# Reshaping a nanobody against a UTP6 homolog domain

Target, a U3 small nucleolar RNA-associated protein 6 homolog C-terminal domain-containing protein from Euteleostomi: MEMKEKYLDWSYRTGGYKKARKTFTSLHESRPFSKAFFTRMIEIEKEQELPKISNLRDYYERALREFGSTDNELWLSYIREELSPRGNPENCGKIHWRAMKSLEGQCVENFVSQYTLLQTGHI

Starting nanobody: QVQLQESGGGLVQAGGSLRLSCAASGSILDDYLETWYRQAPGKQREWVATMPVDQPDKYASSVEGRFTLSRDNAKNTVYLQMNSLKPEDTAVYYCNLFNEDGSYWGQGTQVTVSS

Co-folded model of the target and the binder:
Amino acid sequence: MEMKEKYLDWSYRTGGYKKARKTFTSLHESRPFSKAFFTRMIEIEKEQELPKISNLRDYYERALREFGSTDNELWLSYIREELSPRGNPENCGKIHWRAMKSLEGQCVENFVSQYTLLQTGHI
Amino acid sequence: QVQLQESGGGLVQAGGSLRLSCAASGSILDDYLETWYRQAPGKQREWVATMPVDQPDKYASSVEGRFTLSRDNAKNTVYLQMNSLKPEDTAVYYCNLFNEDGSYWGQGTQVTVSS
Repeated sequence: MEMKEKYLDWSYRTGGYKKARKTFTSLHESRPFSKAFFTRMIEIEKEQELPKISNLRDYYERALREFGSTDNELWLSYIREELSPRGNPENCGKIHWRAMKSLEGQCVENFVSQYTLLQTGHI
Repeated sequence: QVQLQESGGGLVQAGGSLRLSCAASGSILDDYLETWYRQAPGKQREWVATMPVDQPDKYASSVEGRFTLSRDNAKNTVYLQMNSLKPEDTAVYYCNLFNEDGSYWGQGTQVTVSS
């Protein structure tokens, strides 16, 4: 049972963003991880009045270090983040290349299908 | 600058084999992924196979076990060996060299598999 995302969520609810950042930093180097630990911190950052793209990039990079070989949606979410007003679209090509390199073959197929839909405006 | 030339397409009966070639000219940087895509009329381009430098070759589920990548470094050419071809493999096949800074595409080669 992974408790880190619950502790992070509790930290945010009781101490706000500053507490959540401290909790995330204290836990972000100790395995095991769940995807939810990273995705919760991404949600918390995006709830702020002025989310910092540098923080979001750090959270995505840490999550992908753990789950980047199998998690197509995480790669796609990172690309969507760089396409947002706070991101840099020029980074999307780099993320695409890294996803093709990092994902296992079955996961590559799923990623390419979804990336094609993203490029055509379907998702 | 890199230029790509696909060859080896053609008409073949179901169950047959073809070998596609992708010859690259110009300077090839480290960390390129050599990738094949295909596109049938009226359909979206789909991924077929990727040859990473330091990892096992990767294949779409529809072609795994039938298609095999190989490389001849002296000729700067990647091959796609296509065995047990089916009518649904009919498409224009594209070679792609792809890295973090950009990608290069060939013009495509037609593969037609008759039943």

The site is mostly helical and lies between target G93 and L117. Initially, binder L33 and F98 lie against target W97 and M100, while binder Q55 and K58 hydrogen-bond to the target backbone around K101. Framework residues W47 and S61 meet the target near E109.

All structures and binding effects here are computed, not measured. Numbering is sequential along each chain, not an antibody scheme. Every replacement is in the binder, and each design is built on and compared with the reference, the best design so far.

## D31N + L33E + K58T + Y59P

What does D31N + L33E + K58T + Y59P do to binding? It is predicted to reduce it greatly.

No reliable pose emerges. Glutamate puts a charge where L33 touched target W97, M100 and K101, and threonine is probably too short for K58's backbone hydrogen bonds. Neither can be blamed alone.

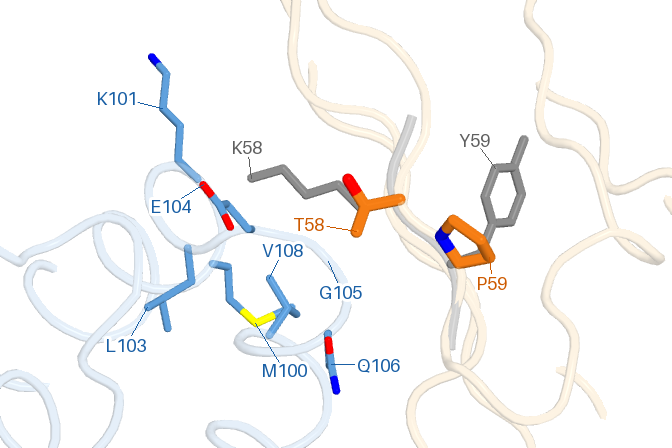
K58T and Y59P overlaid on the earlier pose near target M100, K101, L103 and G105, with old side chains gray, new ones orange and target residues blue. Dashes in these pictures mark polar contacts in a single prediction; the text counts only contacts that most of the models share.

## L33H + E100P

Up, down or flat: where does binding go after L33H + E100P? Up, by prediction.

In CDR1, H33 keeps leucine's packing and adds a hydrogen bond to the backbone of target W97. In CDR3, P100 touches target K94 and W97 as glutamate did, and may stiffen the loop. Binder T50 and V53 gain packing, while Q55 trades its hydrogen bond for packing. Both replacements enter the reference, with the credit undivided.

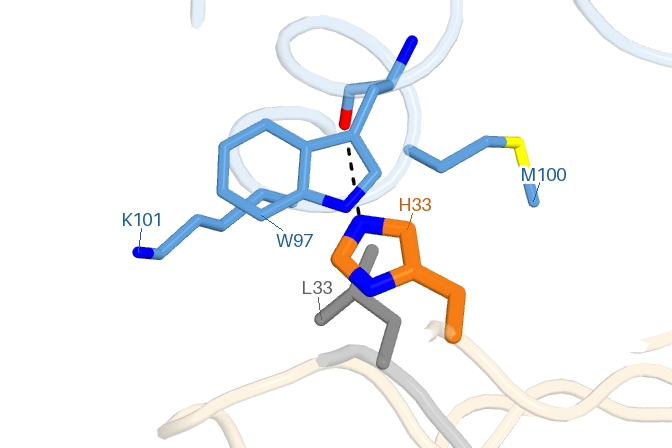
L33H beside target W97, M100 and K101.

## D31W + V53I + F98L + P100Q

How does D31W + V53I + F98L + P100Q rate for binding? Very harmful, the prediction suggests.

The binder has no convincing placement. All four positions border target W97, though D31 only faintly, so changing their shapes together may spoil the fit around that ring.

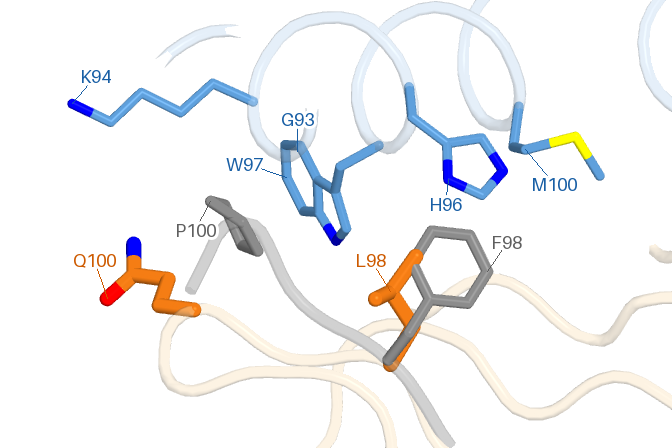
F98L and P100Q overlaid on the earlier pose near target K94, H96, W97 and M100.

## V53W + Q55Y + K58I + P100G

Does V53W + Q55Y + K58I + P100G outperform the reference? No, its predicted binding is far worse.

The pose is uncertain. Isoleucine's side chain cannot supply K58's hydrogen bonds to target M100, K101 and L103, and two new aromatic rings may crowd CDR2.

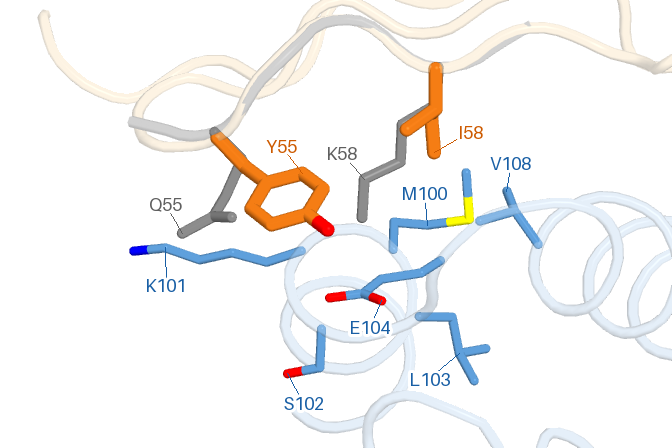
K58I and Q55Y overlaid on the earlier pose near target M100, K101 and L103.

## P52V + V53T + Q55R + P100I

After P52V + V53T + Q55R + P100I, is the target bound more or less avidly? Much less avidly, in the model.

No dependable complex forms. Removing both prolines may loosen two loops, and arginine brings positive charge to where Q55 rested against target K101.

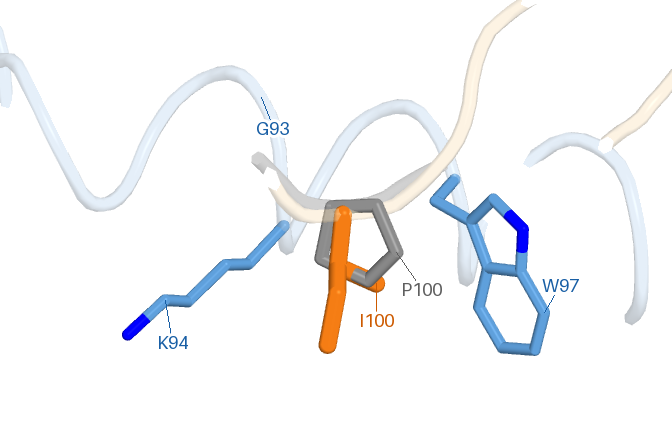
P100I beside target G93, K94 and W97.

## V53T + D54N + K58R + F98L

Does V53T + D54N + K58R + F98L improve binding? No, it is expected to make it far worse.

These conservative replacements leave no trustworthy pose. Arginine keeps K58's charge but arranges its hydrogen-bond donors differently, and leucine lacks the ring that met target H96, W97 and M100. Either could matter.

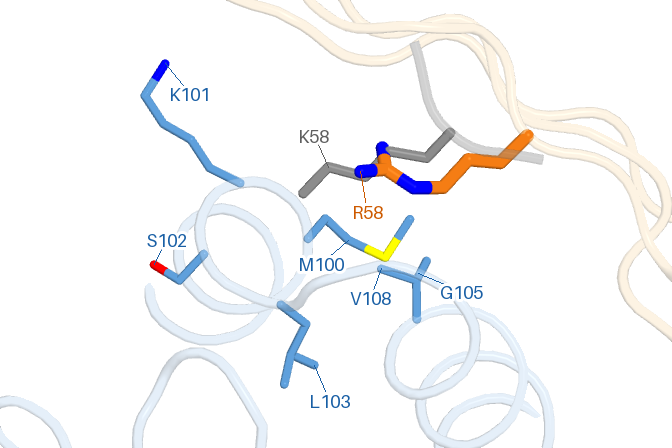
K58R beside target M100, K101, L103 and G105.

## Q55L + P100E + G102A + S103P

What follows for binding from Q55L + P100E + G102A + S103P? A large predicted reduction.

The model cannot place this binder securely. P100E restores the starting residue beside target K94 and W97, and Q55L removes a polar group beside target K101. Binder positions 102 and 103 had no steady contact, but could affect CDR3's shape.

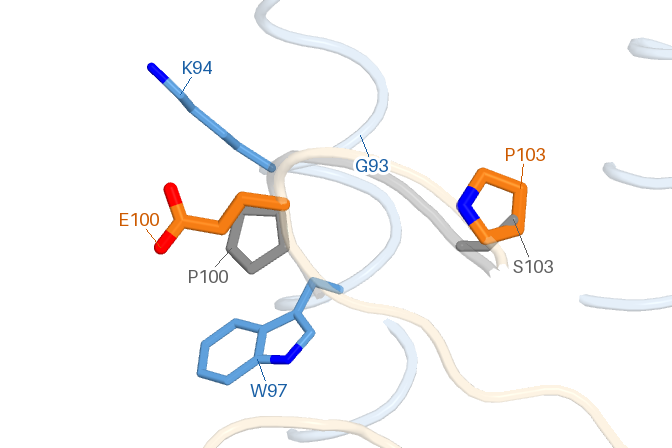
P100E and S103P overlaid on the earlier pose near target G93, K94 and W97.

## D31G + F98I

Is binding up, down or flat after D31G + F98I? Essentially flat, as computed.

G31 only grazes target W97, like the aspartate before it. I98 keeps target H96 but loses W97 and M100. Possibly in compensation, binder P100 gains a backbone-to-backbone hydrogen bond with target K94, and K58 touches target G105. The reference stays unchanged.

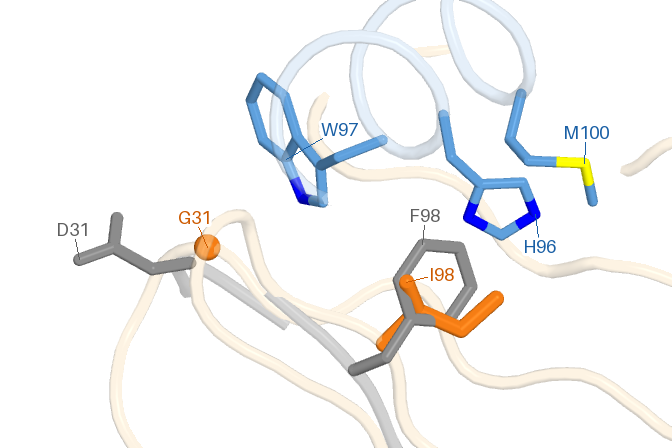
F98I and D31G with target H96, W97 and M100.

## Q55L + D101R

How should Q55L + D101R be rated? Most likely very harmful to binding, by prediction.

No credible pose remains. Leucine removes the amide beside target K101. Binder D101 had no steady contact, but reversing its charge might disfavor this lysine-bearing surface. The two effects cannot be separated.

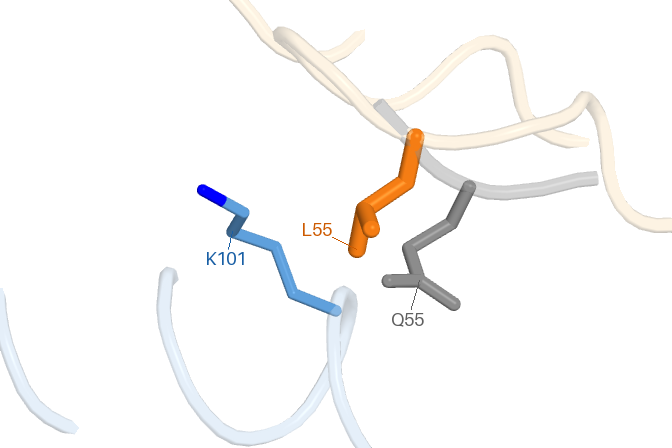
Q55L beside target K101.

## L29P

Does L29P outperform the reference at binding? Yes, it is predicted to.

Neither residue at this CDR1 position touches the target steadily, so contacts do not explain the gain. Proline restricts the backbone and may favor a useful loop shape. L29P joins the reference.

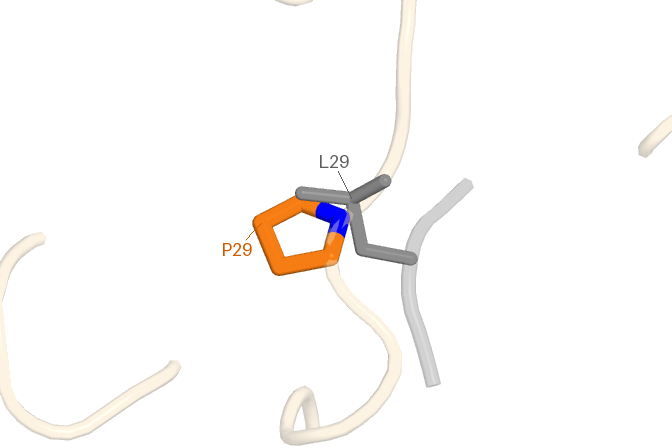
L29P, with no target residue close enough to draw.

## V53P + D54G + Y59R + G102L

With V53P + D54G + Y59R + G102L, does the binder hold on more or less avidly? More avidly, the model suggests.

P53 keeps valine's contact with target W97 and adds a hydrogen bond from its own backbone to target K101. Binder P52 now packs against that lysine, and Q55 swaps packing for a hydrogen bond to its backbone. G54, R59 and L102 make no steady contact. The proline-glycine pair may reshape CDR2 favorably, but no replacement is isolated. All four enter the reference.

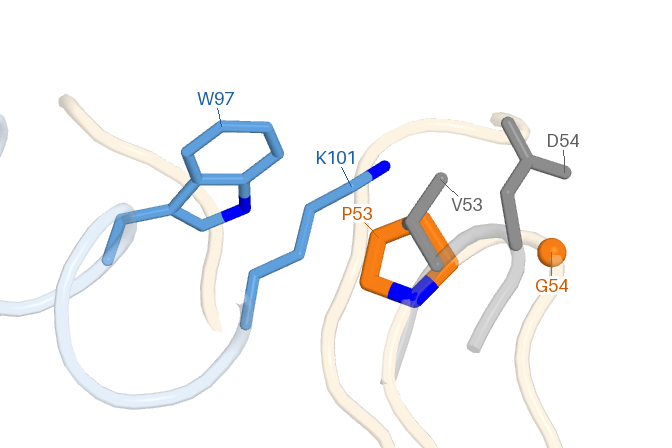
V53P and D54G with target W97 and K101.

## H33F + Q55N + K58H + F98V

Is binding improved by H33F + Q55N + K58H + F98V? No, it is predicted to be much worse.

The placement becomes unreliable. Phenylalanine cannot make H33's side-chain hydrogen bond, while N55 and H58 may fall short of the target backbone. Valine also offers target H96, W97 and M100 less surface.

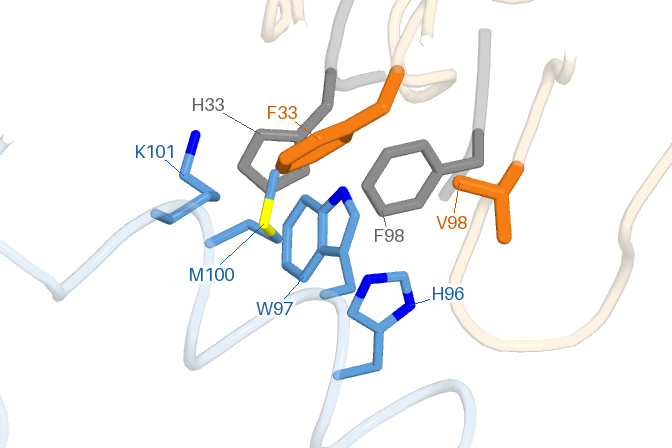
H33F and F98V with target H96, W97, M100 and K101.

## T50L + K58R

What is the consequence of T50L + K58R for binding? A steep predicted drop.

No well-defined complex results. Leucine adds bulk where T50 touched target M100, and arginine may fit K58's backbone partners poorly. Both K58R designs lose heavily, though neither tests it alone.

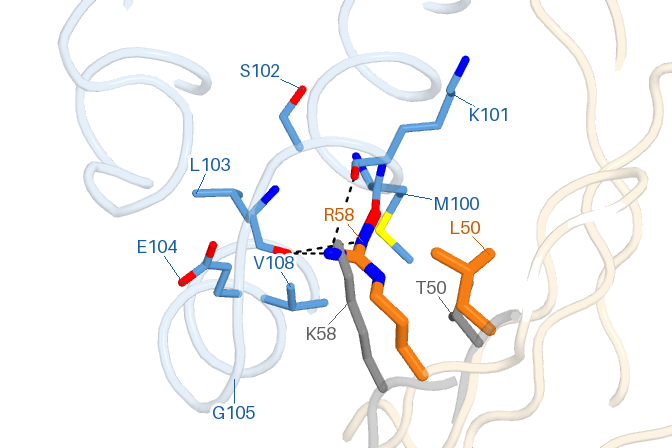
K58R and T50L near target M100, K101, L103 and G105.

## D31E + F98W

Up, down or flat for D31E + F98W? Far down, in the prediction.

W98 still meets target H96, W97 and M100. However, position 31 loses the backbone hydrogen bond to target W97 that it makes in the current reference, and P53 loses its bond to target K101. Binder Q55 and P100 gain packing, but the larger side chains may shift the loops out of hydrogen-bonding position.

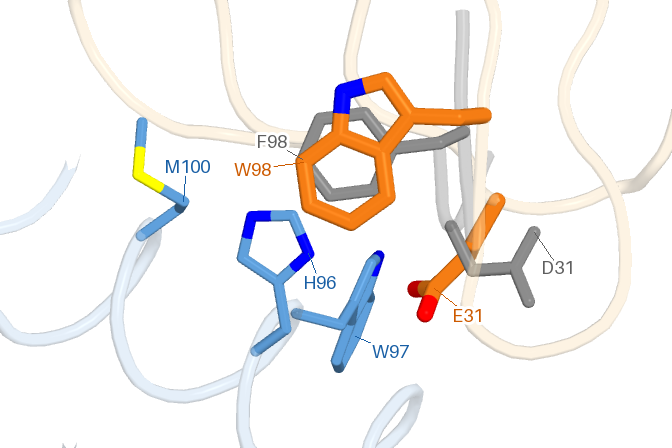
F98W and D31E with target H96, W97 and M100.

## P53E

How does P53E rate as a modification? Most likely neutral for predicted binding.

Glutamate forms a salt bridge with target K101, giving up proline's backbone hydrogen bond and its contact with target W97. Binder H33 and F98 lose touch with target M100, while H33, W47 and K58 gain other contacts. The exchanges appear to cancel, and the reference keeps P53.

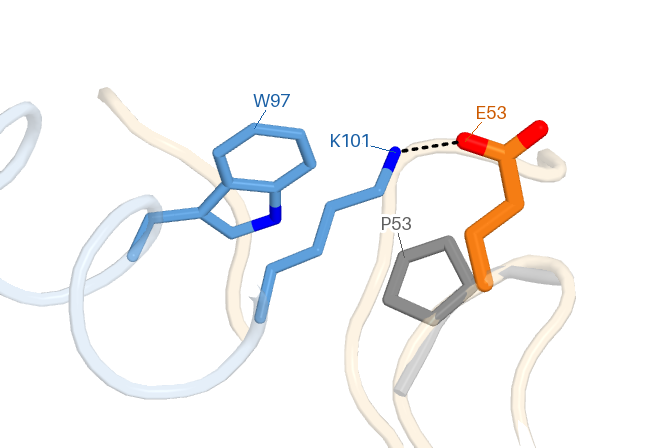
P53E beside target W97 and K101.

## T50S + P53K + N99G + P100S

Can T50S + P53K + N99G + P100S outperform the reference? No, its modelled binding falls far short.

There is no settled pose. K53 may repel target K101, serine trims the side chain touching target M100, and G99 with S100 probably loosens CDR3 beside target W97.

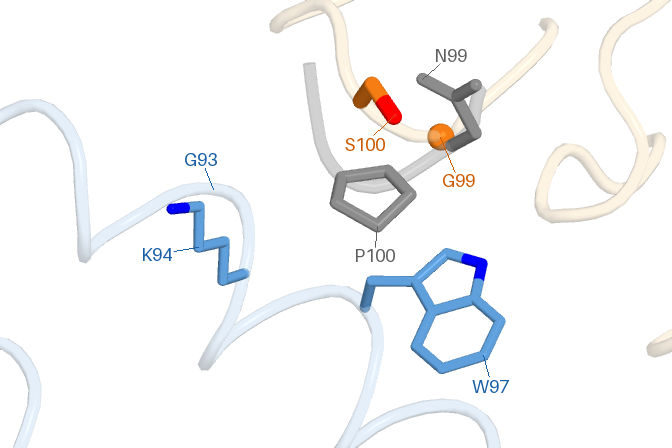
P100S and N99G overlaid on the earlier pose near target G93, K94 and W97.

## G54D + Q55L + R59Y + D101E

After G54D + Q55L + R59Y + D101E, is binding more or less avid? Far less avid, as computed.

L55 lies against target K101 but cannot reproduce glutamine's hydrogen bond. Binder T50 and P52 lose their packing and P53 its hydrogen bond, suggesting that CDR2 sits less snugly. D54 and Y59 restore starting residues and, like E101, make little or no contact. Q55L accompanies a large loss each time it appears, always with other replacements.

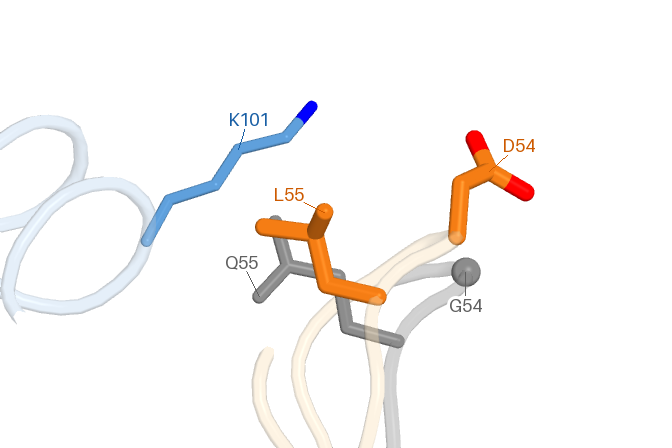
Q55L and G54D near target K101.

## D31I + H33R + Q55E + K58Q

Does D31I + H33R + Q55E + K58Q help binding? No, a severe loss is predicted.

The pose cannot be trusted. All four positions made hydrogen bonds to the target. Arginine may overfill H33's place, glutamate lacks Q55's donor group, and glutamine lacks K58's charge and reach.

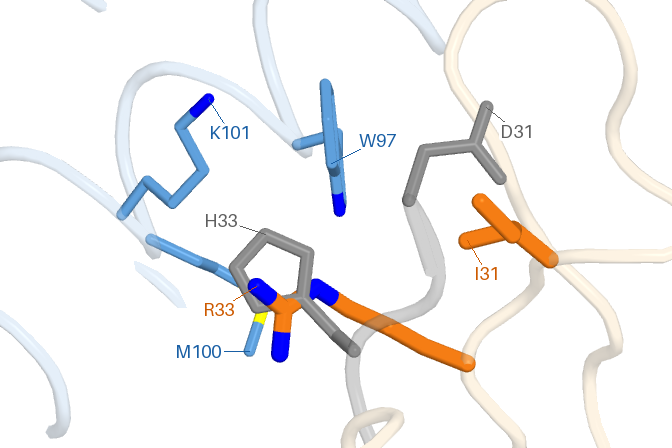
H33R and D31I with target W97, M100 and K101.

## P100F

What does P100F do to binding? It reduces it, according to the prediction.

Phenylalanine touches target K94 and W97 just as proline does, so the contacts leave the loss unexplained. Proline's backbone restraint may be worth more here than extra nonpolar surface. P100 stays.

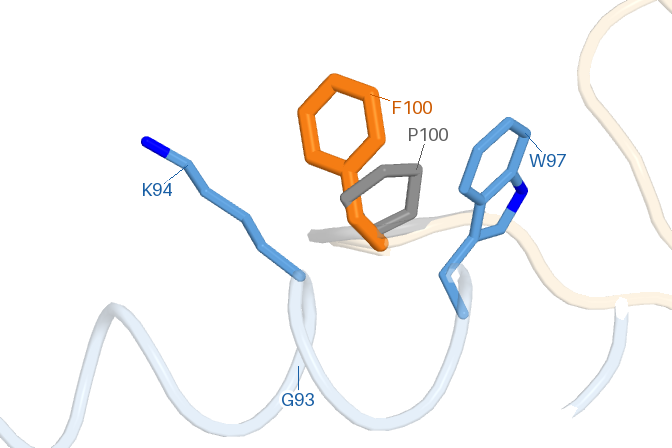
P100F beside target G93, K94 and W97.

## The resulting nanobody

The best design carries L29P + L33H + V53P + D54G + Y59R + E100P + G102L. Its predicted binding is far better than the starting nanobody's, with moderate confidence in the interface.

Final sequence: QVQLQESGGGLVQAGGSLRLSCAASGSIPDDYHETWYRQAPGKQREWVATMPPGQPDKRASSVEGRFTLSRDNAKNTVYLQMNSLKPEDTAVYYCNLFNPDLSYWGQGTQVTVSS

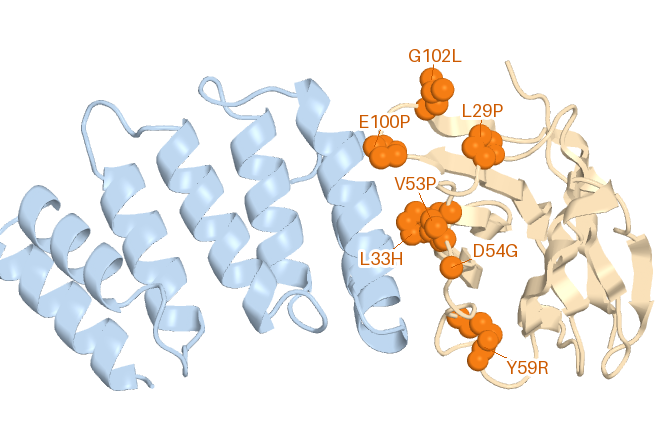
The whole final complex, with the target pale blue, the binder pale orange and side chains that differ from the start as orange spheres.

## What this target wants

The predictions favor a close fit around target W97, M100 and K101. Binder H33 serves all three with a compact ring that also hydrogen-bonds, while D31 contributes through its backbone. T50 supplies a small contact with target M100. Position 98 suits a hydrophobic side chain: phenylalanine is retained, and isoleucine is tolerated alongside D31G.

The modelled interface also relies on donors that reach the target backbone, namely binder Q55 and K58. Every design replacing either loses heavily, although always with other changes. In the framework, Y37 and W47 pack around target V112 and S61 hydrogen-bonds to target E109, but none is tested by replacement.

Proline is favored at binder positions 29 and 100, perhaps for loop shape, while proline and glutamate perform alike at 53. The predictions argue against a large ring at 100 and, less directly, against extra bulk at 98, positive charge facing target K101, and trading backbone-directed hydrogen bonds for nonpolar packing.